Substitutions in a minibinder against a pyridoxamine 5'-phosphate oxidase domain protein

The target was a pyridoxamine 5'-phosphate oxidase N-terminal domain-containing protein from Desulfovibrionaceae.

Target sequence: MTDTAQLSSCQELISKQNILVLATQGKDGVHTSLMAYANSADCREIYMVSGKGSQKWQNLLQNPQVSLLIDDREGKIPGKRHKIKALTVKGTFSPVASETEIKMITDAIAETAPSIAAVFSGPGNSIIRISLESFQMLNGPQDSFYIEL

Starting binder sequence: VSYAPYASDDVPRILPALQRALRERDPELADELADVVLLARQNDDAEIQARALYYFMETLRARLGPDELRALRDEARAELTPEQRAILDRVRDQ

This is the structural model for those sequences.
């Protein structure tokens, strides 16, 4: 598989899935959570929402580095594990502070993730924006590759 | 739009009941709405939860006929406490 085909397969998985596992780290340790998400059109950013009182929000303020797990296991028939793609994504959190930025993000994702966009436009700005830095793909038990962005 | 009628501490329990009832009737629409159910469950934030319930109910009103929506609500109510049913009734009257 060429480097372009490898990048495209990562982008396809990100765009087709809508749930990921977010890993954050703070002073009190590592926290994981299952998150609905939307992505930018170029798959260079991922967006989530969280209440500011959550453990993941507090962790992000202390340490903006994250790991994300995106996979297509849902709906797969048992015994078909060799067909599961699992993508580990490293990234960095940056806050979304202004109503202008919120509107730009919600407008950008409105066609592909309208339900997410509808919730993001709320006043209590709690958008988690992740800039994506690397992809580690496991495509079944024998196939893997790594991309630095 | 006022989200006050959709506000409740019980939104994270009400939405999954509605989604289960919807999945029995229209599994593709239930899949389309899975994200807002997850958002409400993952966020202990009243505004996020109220907006999620609002979006869910408006989508149902737009996509289902009145008889089908009524049947869906009746099925979801079977899983809910009296207090939770009162929330769903309040939302119905919107």

All structures and binding effects described here were computed, and would need experiments to confirm them.

1. Leu39→Arg, in the binder's second helix, gave a large predicted loss against the starting design. The leucine had rested against target Ala36, Ile116 and Val119, whereas the arginine candidate could not be placed reliably on the target. A long, charged side chain was probably a poor match for this nonpolar patch.

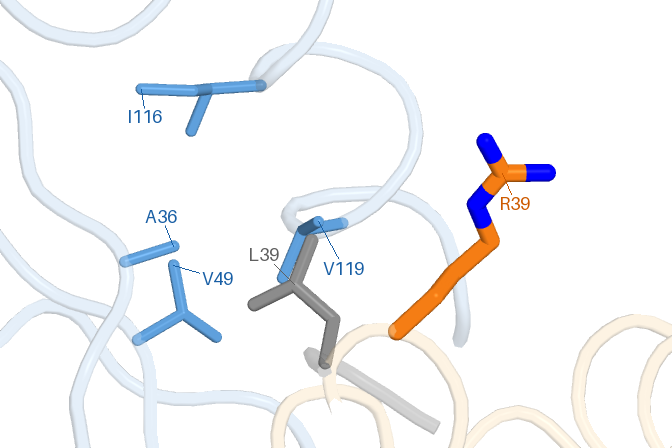
Binder Leu39→Arg, with the old side chain in gray, the new one in orange, and target Ala36, Val49, Ile116 and Val119 in blue. Throughout, dashed lines are the polar contacts of just the one model drawn; only those that persist from model to model count as bonds in the text.

2. Tyr55→Phe, in the binder's third helix, lowered predicted affinity. The tyrosine had lain against target Pro114, Ser115 and Ala118, and no dependable binding arrangement emerged with phenylalanine. Only the hydroxyl was removed, which suggested that it mattered, although it had made no hydrogen bond to the target that would explain the loss.

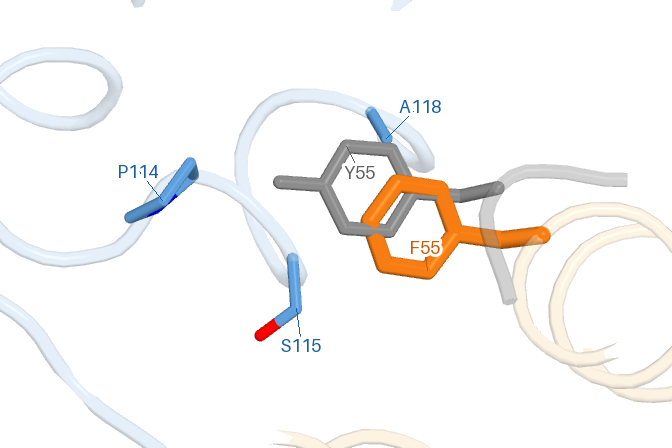
Binder Tyr55→Phe with target Pro114, Ser115 and Ala118.

3. Asp35→Arg, in the second helix, brought a predicted loss. The aspartate had hydrogen-bonded to target Asn18 and touched target Ala36 and Ile116; with arginine, the binder's placement became uncertain. The added bulk or reversed charge may have disturbed that fit. The starting design remained the running best.

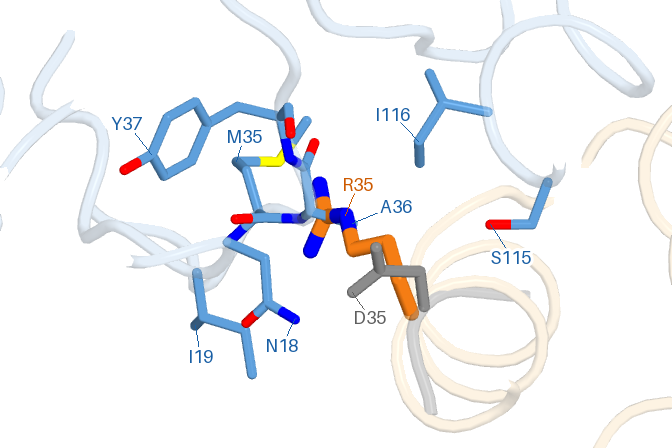
Binder Asp35→Arg laid onto the earlier design's pose, with target residues including Asn18, Ala36 and Ile116.

4. Asn43→Glu, in the loop between the second and third helices, produced a predicted gain. Glutamate kept the hydrogen bond to the backbone of target Gly51 and added a salt bridge to target Lys56, a plausible source of the improvement. The binder also shifted: its Leu39 and Ile48 reached target Phe120, and its Arg51 hydrogen-bonded to the backbone of target Pro123, while its Asp35 left target Asn18 and Ala36. This candidate became the running best.

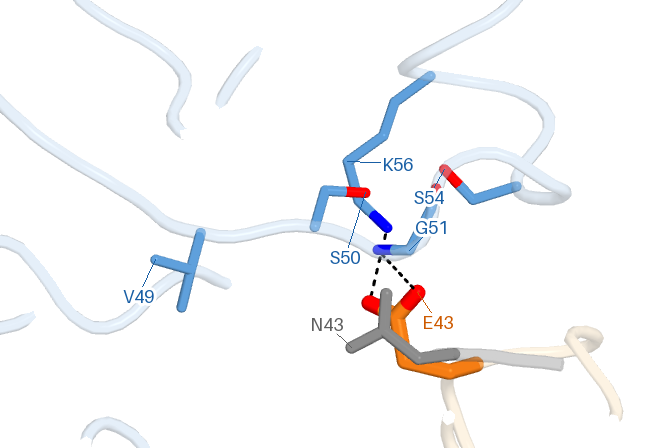
Binder Asn43→Glu with target Val49, Ser50, Gly51, Ser54 and Lys56.

5. With Val36→Leu, in the second helix, predicted affinity was lower. Valine had touched target Ser115 and Val119, but leucine kept only Ser115, a residue that binder Tyr55 no longer reached. New contacts from binder Ile48 and Arg51 to target Val119 apparently did not make up for the altered packing along this target helix.

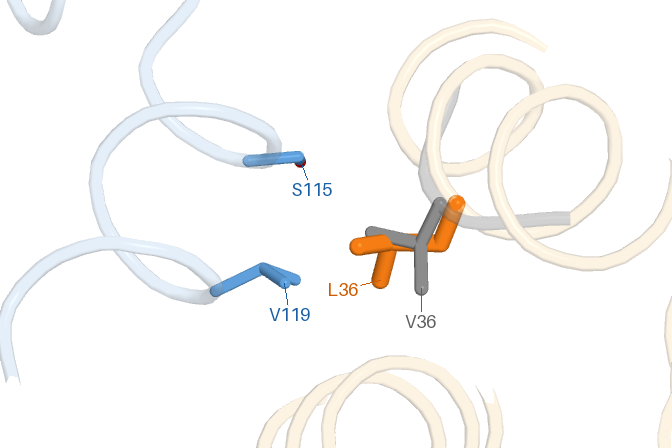
Binder Val36→Leu beside target Ser115 and Val119.

6. Asp35→Pro, in the same binder helix, resulted in a predicted loss. Both side chains touched target Ile116, and the candidate added packing from binder Leu38 and Gln42 to target Leu34 and from binder Leu39 to target Ile116. The contacts therefore did not explain the result. Proline lacks a backbone amide hydrogen and may have strained the helix.

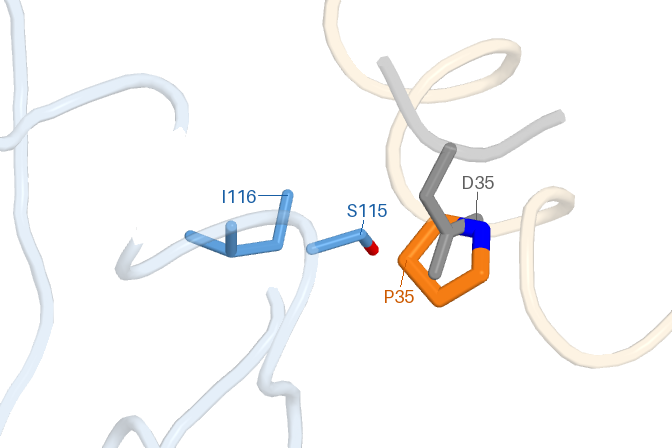
Binder Asp35→Pro beside target Ser115 and Ile116.

7. Leu39→Met + Glu43→Gln + Tyr55→Arg left predicted affinity much lower, and no reliable complex emerged. In the running best, Leu39 had touched target Val119 and Phe120, Glu43 had paired with target Lys56, and Tyr55 had covered target Ser115, Ala118 and Val119. The candidate made the first side chain more flexible, neutralized the second and replaced the aromatic ring of the third with a charged chain. Any of these could have contributed.

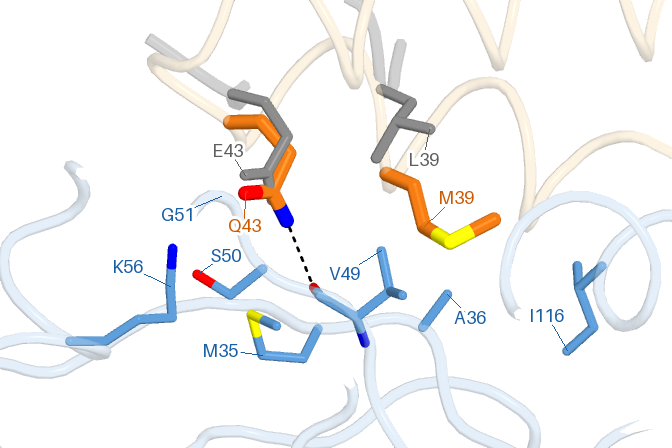
Binder Glu43→Gln + Leu39→Met with target residues including Ala36, Gly51, Lys56 and Ile116.

8. Val36→Leu + Ile48→Leu + Arg51→Pro, spanning the second and third helices, raised predicted affinity. Binder Leu36 touched only target Ser115, and position 48 moved from target Gly51 and Phe120 to Val49 and Ser50. Proline gave up the arginine's contacts with target Val119 and Pro123 and merely grazed Asn125. As the binder repositioned, its Tyr3 met target Pro123, and its Glu32 gained packing against target Pro114 and a backbone hydrogen bond to Ser115. Binder Glu43 lost its salt bridge, and binder Leu39 left target Val119 and Phe120. Since Val36→Leu alone had been unfavorable, the gain presumably depended on one or both of its companions. All three were carried forward in the new running best.

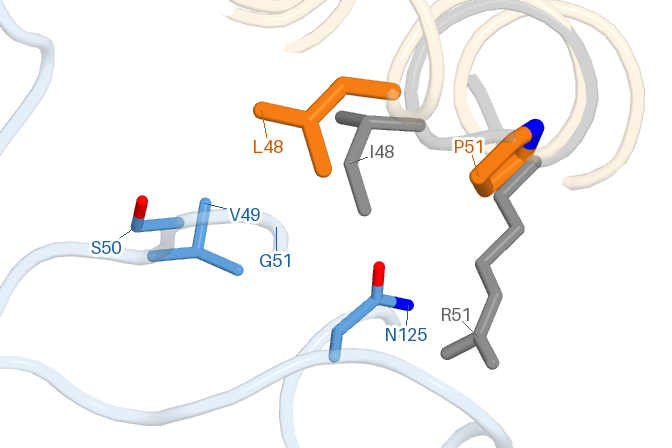
Binder Ile48→Leu + Arg51→Pro, with the old binder laid onto the new pose beside target Val49, Ser50, Gly51 and Asn125.

9. Leu36→Ile, in the second helix, caused a large predicted loss. Isoleucine reached target Val119 as well as Ser115, but binder Glu32 lost its hold on target Pro114 and Ser115, and binder Tyr3 left target Pro123. Branching closer to the backbone may have changed how the helix sat, at a cost that the extra local packing did not repay.

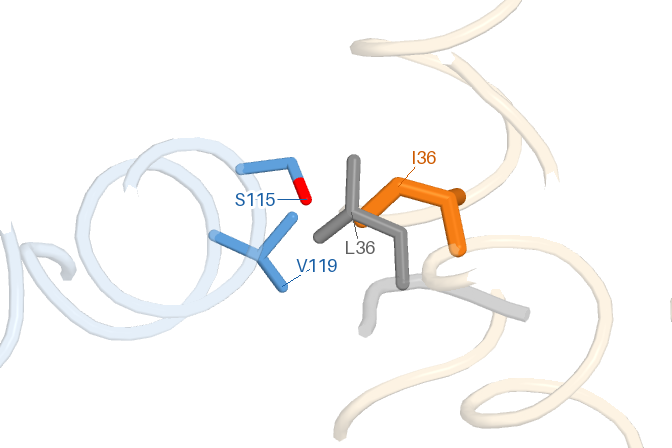
Binder Leu36→Ile with target Ser115 and Val119.

10. For Tyr55→Asn, in the third helix, predicted affinity was far lower. The ring had rested on target Ala118 and Val119, whereas asparagine made no lasting contact. The binder shifted and lost the contacts made by its Tyr3 and Glu32. A short polar side chain probably could not cover this nonpolar surface.

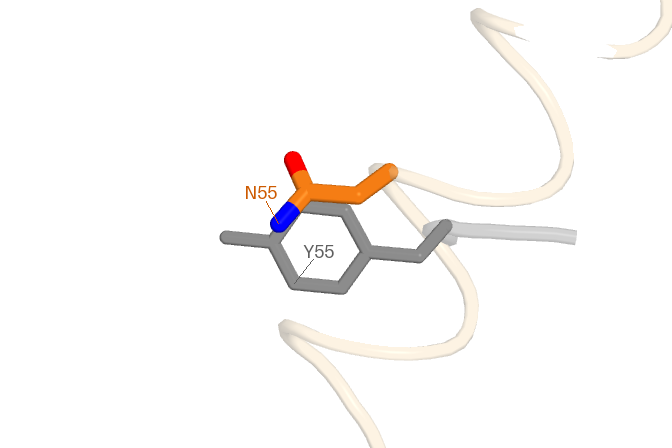
Binder Tyr55→Asn, with the old binder laid onto the new pose and no target residue near enough to draw.

11. Leu36→Val, a return to the starting residue, gave a large predicted loss. Valine regained target Val119, and binder Glu43 recovered its salt bridge to target Lys56, but the binder moved and its Glu32 again parted from target Pro114 and Ser115. Set beside candidate 5, this suggested that the preference at binder position 36 depended on context: valine suited the earlier design, and leucine suited the one carrying Leu48 and Pro51.

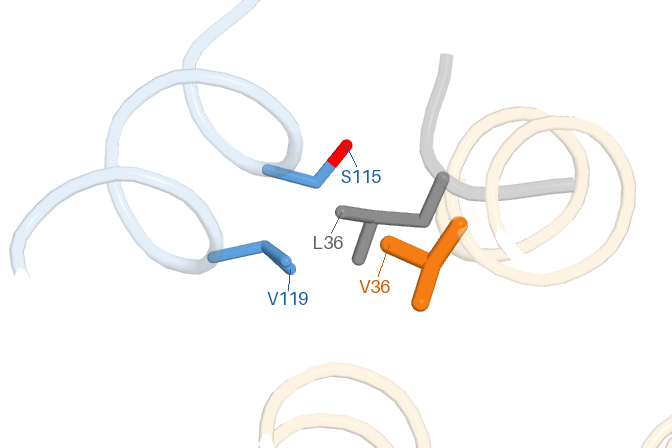
Binder Leu36→Val with target Ser115 and Val119.

12. Glu43→Asn, a reversion in the loop, left predicted affinity essentially unchanged. Neither residue held a consistent target contact in this arrangement, although binder Leu39 picked up target Val119. Glutamate's earlier advantage had probably faded along with its salt bridge. The running best kept Glu43.

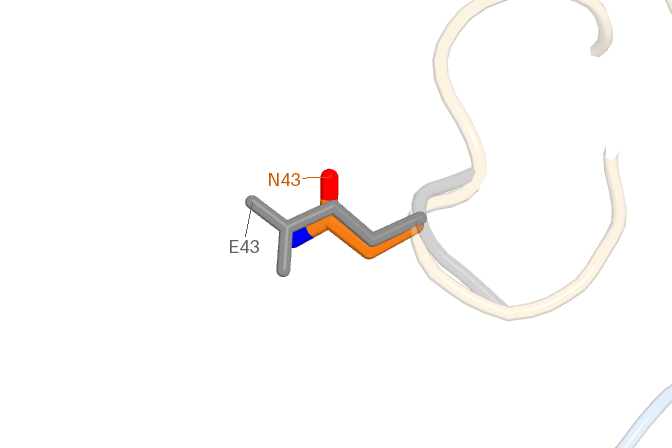
Binder Glu43→Asn, with no target residue close enough to be shown.

13. Asp44→His, at the next loop position, led to a predicted loss. Aspartate had touched target His31 and Gln55, hydrogen-bonded to the backbones of target Gln55 and Lys56, and formed a salt bridge with that lysine. Histidine only brushed target His31, Ser54 and Lys56. Its larger, mostly neutral ring apparently could not stand in for a compact carboxylate in this polar network.

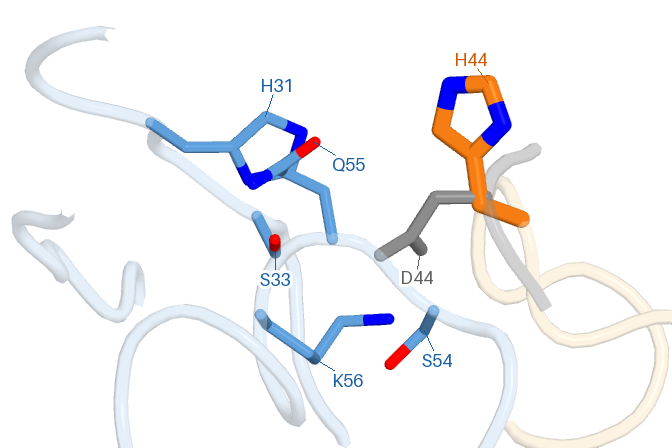
Binder Asp44→His with target His31, Ser33, Ser54, Gln55 and Lys56.

14. Leu36→Met + Glu47→Asp + Leu48→Asn, across the second and third helices, lowered predicted affinity sharply. Methionine added contact with target Val119, while the shorter aspartate kept a hydrogen bond to the backbone of target Gly53 but lost the one to Lys52. Asparagine traded packing against target Val49 and Ser50 for a hydrogen bond to Asn125. Binder Glu32 lost its contacts, and binder Asp45 its hydrogen bond to target Ser50. Poorer packing at position 48 was one possible cause, but no substitution was tested alone.

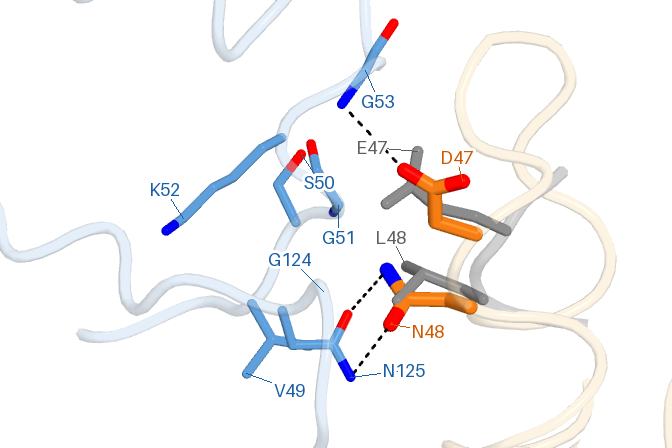
Binder Glu47→Asp + Leu48→Asn with target residues including Val49, Ser50, Lys52, Gly53 and Asn125.

15. Leu38→Val, in the second helix, yielded a predicted gain. The smaller side chain kept target Ile19 and Ala36 while releasing Leu34 and Met35. Binder Leu39 now reached target Ala36 and Val119, and binder Gln42 settled against target Met35, although it lost a hydrogen bond to the backbone of target Leu34. Trimming this position may have let its neighbors sit more snugly. The candidate became the running best.

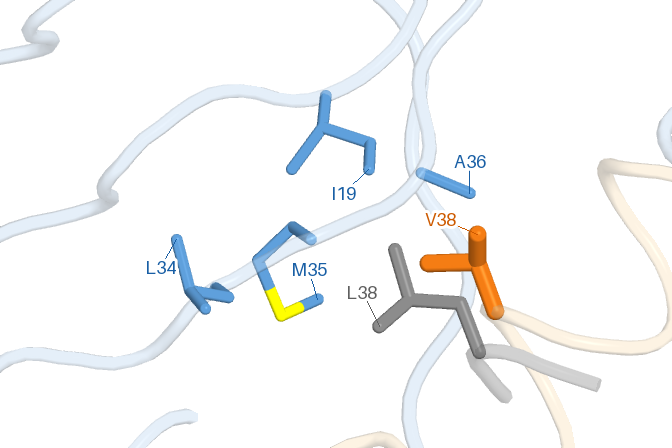
Binder Leu38→Val with target Ile19, Leu34, Met35 and Ala36.

16. Ala52→Val, in the third helix, made no appreciable difference to predicted affinity. Alanine had no persistent target contact, and valine only skimmed target Val119, while binder Leu48 added contact with target Asn125. The position seemed too peripheral for this small change to matter, and alanine was retained.

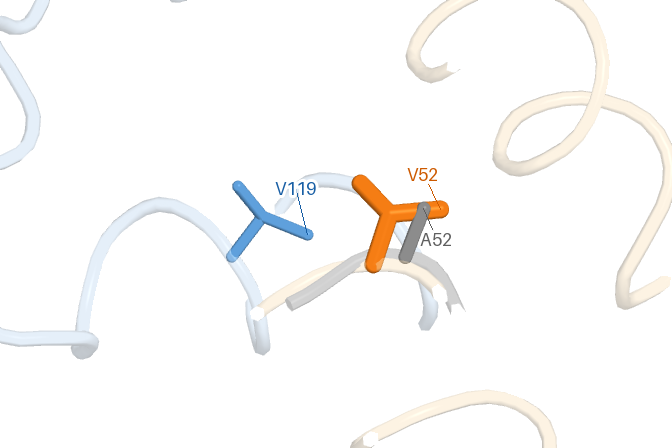
Binder Ala52→Val beside target Val119.

The overall best was candidate 15, carrying Val36→Leu + Leu38→Val + Asn43→Glu + Ile48→Leu + Arg51→Pro. Its predicted affinity was much higher than that of the starting design, and its interface was modelled with confidence.

Final binder sequence: VSYAPYASDDVPRILPALQRALRERDPELADELADLVVLARQEDDAELQAPALYYFMETLRARLGPDELRALRDEARAELTPEQRAILDRVRDQ

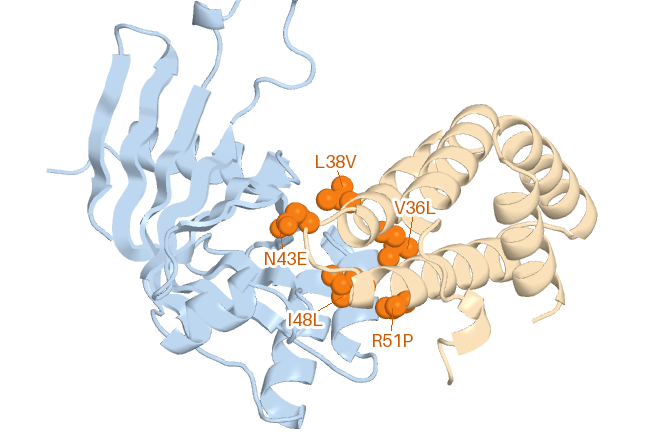
The whole final complex, with the target in pale blue, the binder in pale orange and the side chains that differ from the start as orange spheres.

For this target, the predictions favored a nonpolar face on the binder's second helix: Leu39 against target Ala36, Val49 and Val119, and a compact Val38 against target Ile19 and Ala36. With Leu48 and Pro51 present, binder position 36 preferred leucine to valine or isoleucine. Every large predicted loss in that background also broke the contacts of binder Glu32 with target Pro114 and Ser115, so these appeared worth preserving. On the third helix, Leu48 covered target Val49, and Tyr55 both packed against target Ala118 and Val119 and hydrogen-bonded to the Ala118 backbone.

In and beside the connecting loop, the predictions favored polar and acidic side chains. Binder Gln42, Asp44, Asp45 and Glu47 hydrogen-bonded to the target backbone, with Asp45 supplying the final salt bridge to target Lys56. Binder positions 43 and 52 tolerated asparagine and valine, respectively, in the later designs. The predictions argued against arginine at binder position 39, arginine or proline at 35, histidine at 44, and phenylalanine or asparagine at 55.